# Fitting a helical minibinder to PhnB

How can a helix meet a surface that mixes charge with grease? This site on the bacterial protein PhnB sets acidic side chains among aromatic and aliphatic ones, across strands and loops. A binder must cover the nonpolar patches while compensating the polar groups it takes away from water.

Target sequence: MNTIELDMIVTDSLVALRTYRSVFDVAVIQETSFDPGLNEAVFSIYGLTIHLLDENPDYQLAAPKENQIFPFWINVTVSDINITFNKALNSGFTEIQPITNIPDFGVSNAVLQDPFGYQWMLHEVHEEKSPEELEKMMKETFKG

Starting minibinder: GELTVRELVEIAIIAVEIVLEIFRESGADPKNIKSLEAALRYLERIRRRVNEEGFSDDASDPRARYRINVALDQLVRIVKREYGIDD

A model of the two together, with the target as the first chain:
């Protein structure tokens, strides 16, 4: 059976777990009570298991540096983007892109950076579009 | 030659158990005993996962070795704390 999980290196995994619990509905799987630099916190978020690991230079685990640009977002589909967005701001996330409604595609999106340097795309579906509808809309958009 | 993850975790558990026995017999600080017990439980969880073998061991192998090493690092820090060795 194939599976996928994500490891995220942060300065303090126990703090990060509390932060993500304040913003998202997560299931805590495991957290350690070791010395700083040795901790791991594991949680499930909407079906994805994430392992938060303390940065630990002895094992070449580095947290994101200030101003580091990552070539990915963690995309999360949520039931109410306004509620989640405001919880994120109140928990130390920084707005990268405001909530933007895209009516033709039936969605709203936002992008935030968390206090640990990772970026999250929040996504809310207001009206599902079939692949055929999306193709038709793309053809209409780029029709010359 | 090389130790497997299964062999490594068993050795780590033995090391923690030996130190825990010494701490209990010598009346070590209860906080340090509790910390060793936590490290032992962590290693025991790793052992259970290793014993539940599957087709894909690559992600489990690097991660298991890291976690075992971190538990051993925690053991060393607890021992140094108990006996004031850091200085």
């Amino acid at each position: 059976m194939n599976t996928i999980e994500l490891d995220m290196i942060v300065t303090d995994s126990l703090v990060a777990l509390r932060t993500y619990r304040s913003v998202f509905d997560v299931a805590v799987i495991q957290e350690t009570s070791f010395d700083p630099g040795l901790n791991e916190a594991v949680f499930s978020i909407y079906g994805l298991t994430i392992h938060l690991l303390d940065e630990n230079p002895d094992y070449q685990l580095a947290a994101p540096k200030e101003n580091q640009i990552f070539p990915f977002w963690i995309n999360v589909t949520v039931s109410d983007i306004n509620i989640t967005f405001n919880k994120a701001l109140n928990s130390g996330f920084t707005e990268i892109q405001p909530i933007t409604n895209i009516p033709d595609f039936g969605v709203s999106n936002a992008v935030l950076q968390d206090p640990f340097g990772y970026q999250w795309m929040l996504h809310e579906v207001h009206e599902e579009k079939s692949p055929e509808e999306l193709e038709k809309m793309m053809k209409e958009t780029f029709k010359g | 030659g090389e130790l497997t993850v299964r062999e490594l975790v068993e050795i780590a558990i033995i090391a923690v158990e030996i130190v825990l026995e010494i701490f209990r017999e010598s009346g070590a600080d209860p906080k340090n005993i509790k910390s060793l017990e936590a490290a032992l439980r962590y290693l025991e969880r790793i052992r259970r996962r290793v014993n539940e073998e599957g087709f894909s061991d690559d992600a489990s192998d690097p991660r298991a070795r890291y976690r075992i090493n971190v538990a051993l690092d925690q053991l060393v820090r607890i021992v140094k704390r108990e006996y004031g060795i850091d200085d």

All structures and outcomes here are computational predictions, and none has been measured. Each trial alters the working design, initially the starting minibinder. Replaced residues always belong to the binder, and their contact partners to the target.

## Trial 1: R63->H, R77->K, R81->K

These arginines form salt bridges, R63 with the target's D7, and R77 and R81 with its D35. R77 also lies against L38 and hydrogen-bonds to the P36 backbone.

The variant comes out behind in the prediction and is set aside. It has no reliable pose, so no single replacement can be blamed.

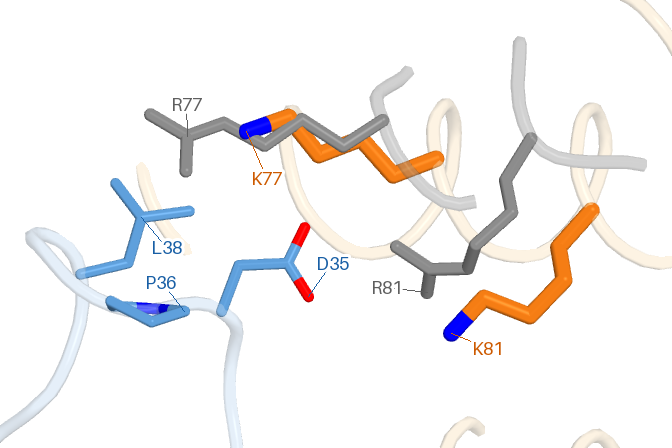
R77->K and R81->K near target D35, P36 and L38, with old side chains gray, new ones orange and target residues blue. These views use one predicted model apiece and draw its polar contacts as dashes; the text follows the consensus of the predictions, so the two can differ.

## Trial 2: R63->K, Q74->K, R77->E

Alongside the same two arginines, R63 and R77, helix 3 carries Q74, which rests on target F34 and L38 and hydrogen-bonds to the side chain and backbone of D35.

This combination falls far behind, with its placement unresolved. A glutamate facing the target's D35 plausibly brings repulsion, though its effect is not isolated.

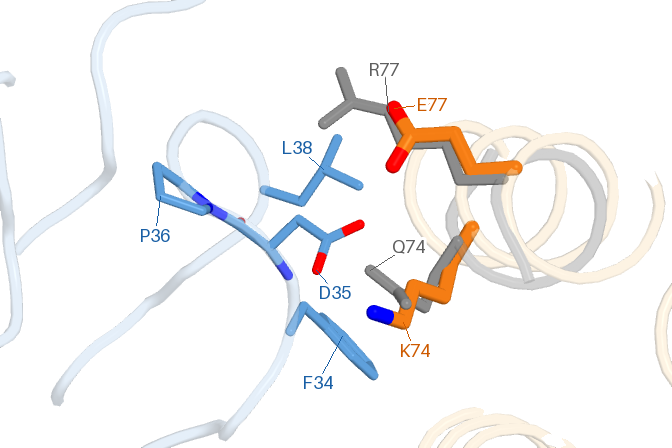
Q74->K and R77->E beside target F34, D35, P36 and L38.

## Trial 3: N69->E

N69, on helix 3, leans against the target's Y59.

The prediction comes out about level, and N69 stays. Glutamate keeps the same ring contact, while salt bridges gained and lost elsewhere may offset each other.

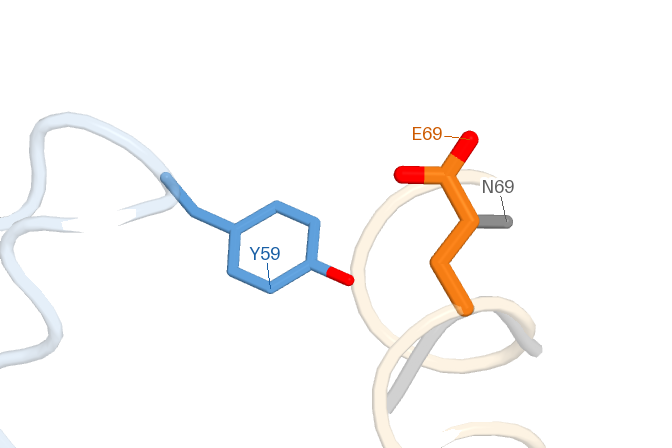
N69->E next to target Y59.

## Trial 4: Y42->R, Q74->M

Y42, on helix 2, covers target Q30, T32 and F34 and hydrogen-bonds to E40. Q74 holds the target's D35 loop.

The pair comes out behind, without a dependable pose. Losing either the aromatic ring or the amide could be responsible.

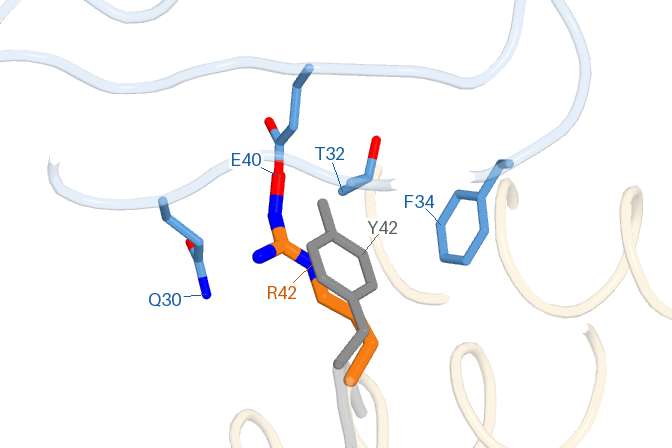
Y42->R among target Q30, T32, F34 and E40.

## Trial 5: R63->K

R63 pairs with the target's D7.

Lysine comes out ahead in the prediction and enters the working design. The salt bridge persists, and the binder's Y42 now also presses against E40. So modest a contact change does not clearly explain the gain.

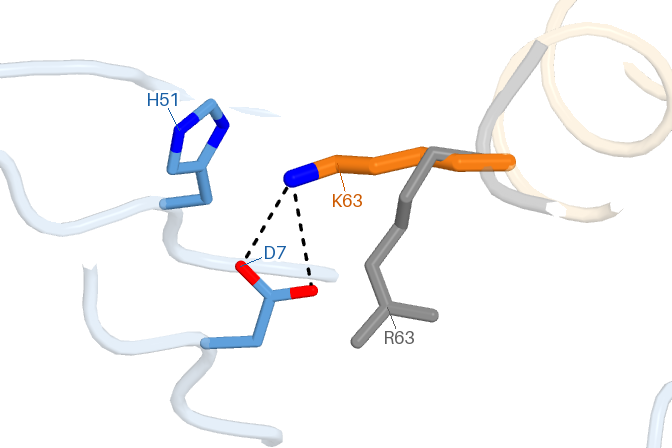
R63->K near target D7 and H51.

## Trial 6: Y42->F, R77->V

Y42 offers its hydroxyl to the target's E40, and R77 offers its charge to D35.

The variant ranks behind the working design. Its pose shifts: F42 retains most of the ring contacts but cannot hydrogen-bond, and V77 only grazes D35. These polar losses probably matter, in unknown proportion.

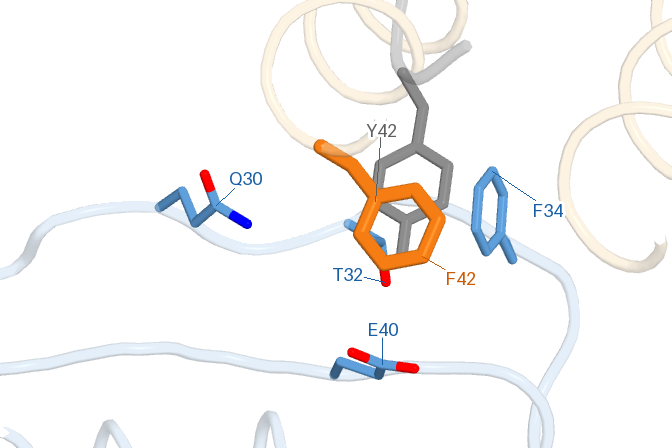
Y42->F against target Q30, T32, F34 and E40.

## Trial 7: Y66->T, D73->M, Q74->Y

Y66 lies on target Y59 and L61. D73 touches L38 and hydrogen-bonds to Y59, while Q74 bonds to D35.

The prediction puts this set behind. T66 keeps its partners, M73 reaches D58, and Y74 sits against F34, D35 and L38. The hydrogen bonds from binder positions 73 and 74 vanish, and nonpolar contact apparently fails to compensate.

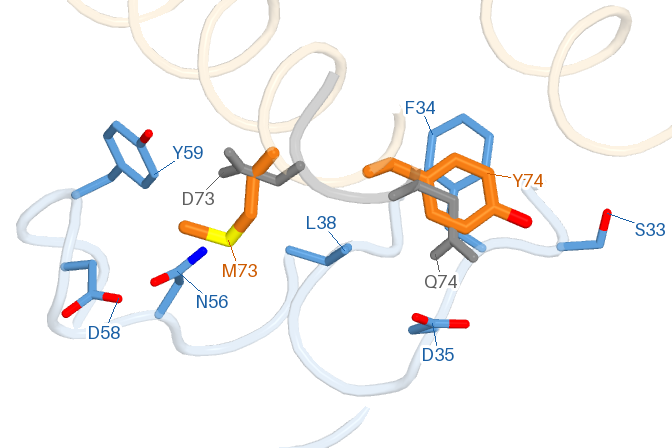
Q74->Y and D73->M near target F34, D35, L38, D58 and Y59.

## Trial 8: N69->V, R77->L, R81->Q

N69 touches the target's Y59, and both arginines pair with its D35.

These replacements come out behind. V69 still meets Y59 and L77 touches D35, but Q81 makes no lasting contact. Leaving that aspartate without its positive partners is the likely cost.

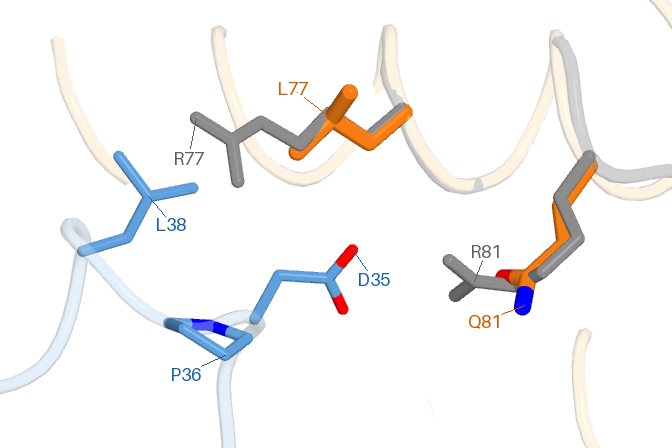
R77->L and R81->Q by target D35, P36 and L38.

## Trial 9: A38->S, R45->W

On helix 2, A38 only brushes target S33 and F34, while R45 rests on Q30.

The pair moves ahead in the prediction, and both are carried forward. S38 hydrogen-bonds to the target's S33 backbone, and W45 spreads across its Q30, V42 and H51. The binder's R49 also gains a salt bridge to E5, although its D73 loses contacts. A small hydroxyl plausibly suits the loop and a broad ring the strands, but their contributions cannot be separated.

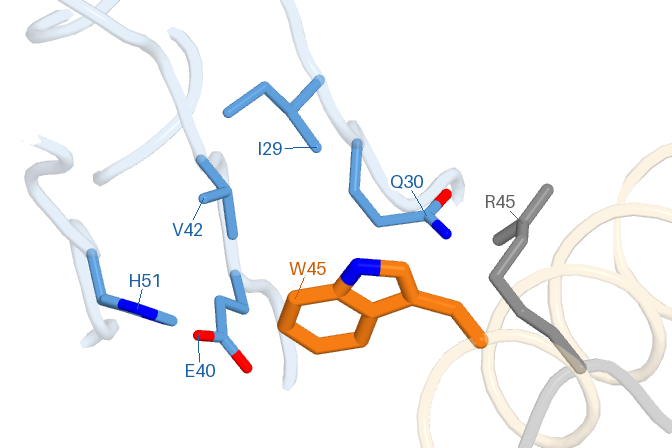
R45->W over target I29, Q30, E40, V42 and H51.

## Trial 10: Y42->G, R81->M

Y42 spans target Q30, T32, F34 and E40, and R81 pairs with D35.

The result is far behind, with no trustworthy pose. Glycine removes the whole side chain and tends to destabilize helices, while methionine removes a charge; either could contribute.

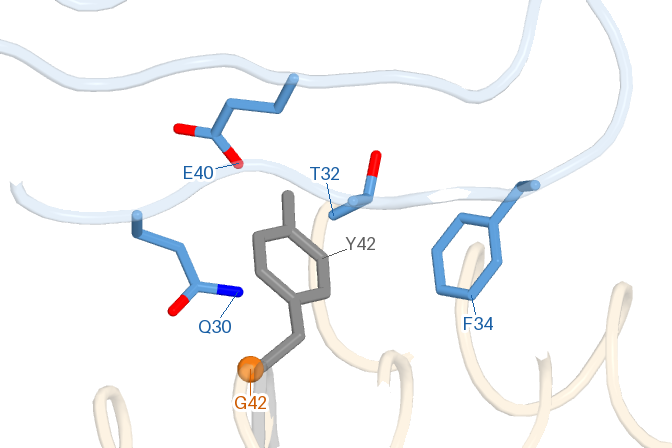
Y42->G facing target Q30, T32, F34 and E40.

## Trial 11: R49->Q, R67->H

R49 pairs with the target's E5. R67, on helix 3, forms a salt bridge with E40 and a hydrogen bond with H51.

This variant comes out behind. Q49 has no steady partner, and H67 merely skims E40 and L53. Shorter, largely neutral side chains seem poorly matched to these acids.

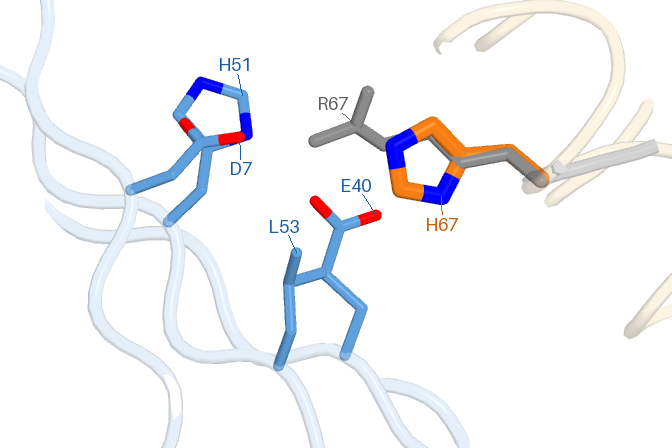
R67->H near target D7, E40, H51 and L53.

## Trial 12: V19->A, R41->E, N69->E

V19, on helix 1, has no regular target contact. R41 barely reaches the target's Q30, and N69 leans on its Y59.

The set comes out ahead and joins the working design. A19 and E41 remain peripheral, E69 hydrogen-bonds to Y59, and the binder's D73 regains L38. The new bond may help, but N69->E alone made no difference in trial 3, so the credit is uncertain.

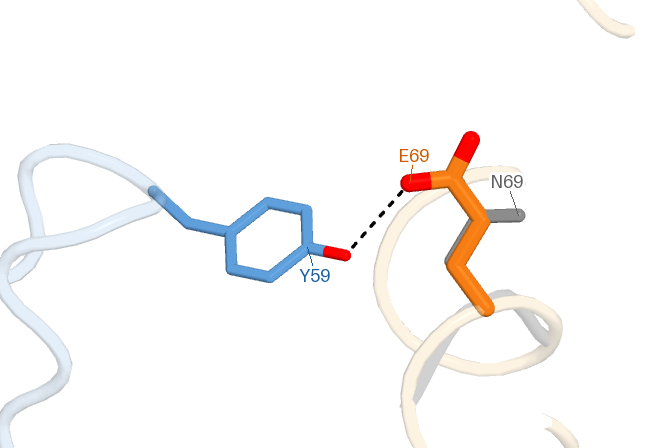
N69->E beside target Y59.

## Trial 13: Y42->H, R67->K, Q74->K

Y42 and R67 both engage the target's E40, with R67 now also bridging to D7. Q74 bonds to D35.

The prediction leaves this variant far behind and gives no convincing pose. Lysine retains R67's charge, but the three replacements together may disturb too much hydrogen-bond geometry.

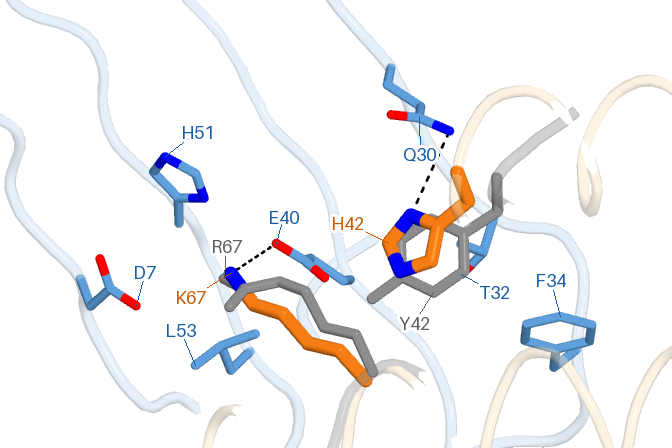
Y42->H and R67->K around target D7, F34, E40 and H51.

## Trial 14: E41->Q, W45->H, R77->N

E41 grazes the target's Q30, W45 covers its Q30, V42 and H51, and R77 pairs with D35.

The trio comes out far behind. Q41 loses touch, H45 scarcely reaches Q30, and N77 offers D35 a hydrogen bond without a charge. Reduced strand coverage and the lost salt bridge are both plausible causes.

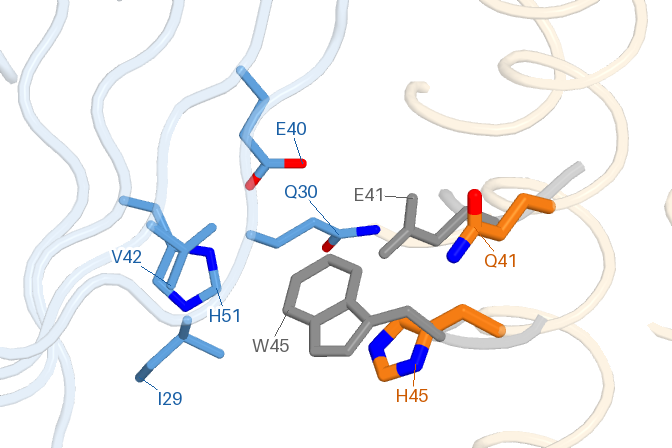
W45->H and E41->Q near target Q30, V42 and H51.

## Trial 15: N51->D, K63->A, D87->N

K63 pairs with the target's D7. Neither N51 nor the terminal D87 holds a steady target contact.

This variant comes out ahead and becomes the working design. None of the new residues engages the target consistently, so contacts do not explain the gain. The bridge from binder position 63 appears dispensable, perhaps because R67 also reaches D7.

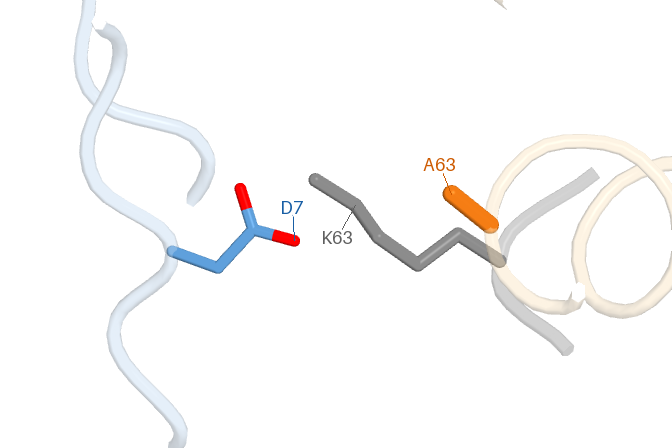
K63->A opposite target D7.

## Trial 16: Q74->M

Q74 rests on target F34 and L38 while hydrogen-bonding to D35.

Methionine falls far behind in the prediction, and glutamine stays. M74 touches the same residues but loses the hydrogen bonds, and some neighbouring packing goes too. This lone replacement suggests that the loop needs the amide's polar bonds as well as its bulk.

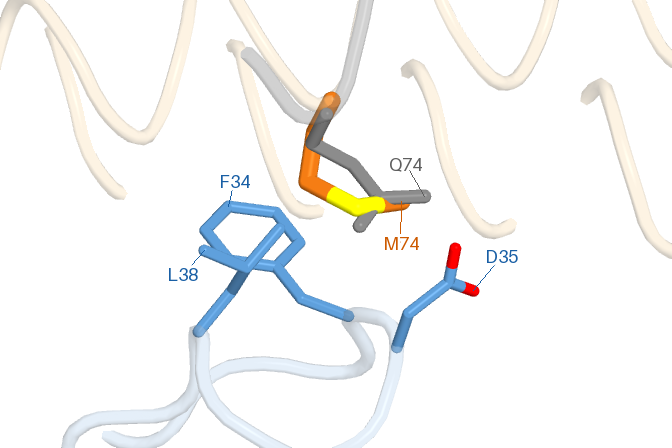
Q74->M against target F34, D35 and L38.

## The final design and what the site asks for

The best design overall comes from trial 15 and carries V19->A, A38->S, R41->E, R45->W, N51->D, K63->A, N69->E and D87->N. It comes out far ahead of the start, with a confidently predicted interface.

Final sequence: GELTVRELVEIAIIAVEIALEIFRESGADPKNIKSLESALEYLEWIRRRVDEEGFSDDASDPAARYRIEVALDQLVRIVKREYGIDN

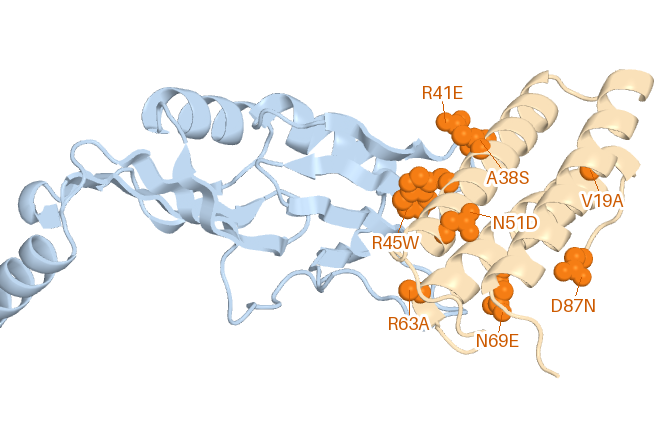
The final complex, with the target pale blue, the binder pale orange and side chains that differ from the start as orange spheres.

On helix 3, the predictions favor glutamine at binder position 74 for the target's D35 loop, the clearest single preference. They also favor arginines at binder positions 77 and 81 for D35, and at 67 for D7 and E40. The binder's V70 covers target F34 and L38, while its Y66 and E69 meet Y59. Binder position 63 can do without a charge.

On helix 2, they favor tyrosine at binder position 42, combining a ring with a hydroxyl for target E40, and tryptophan at 45 across the strands. Serine at 38 suits the target's S33 backbone, and arginine at 49 its E5. Most of these preferences rest on grouped replacements and remain tentative.

The predictions argue against shrinking those helix 2 aromatics, stripping positive charge from around the target's D35, or trading the glutamine's hydrogen bonds for packing alone.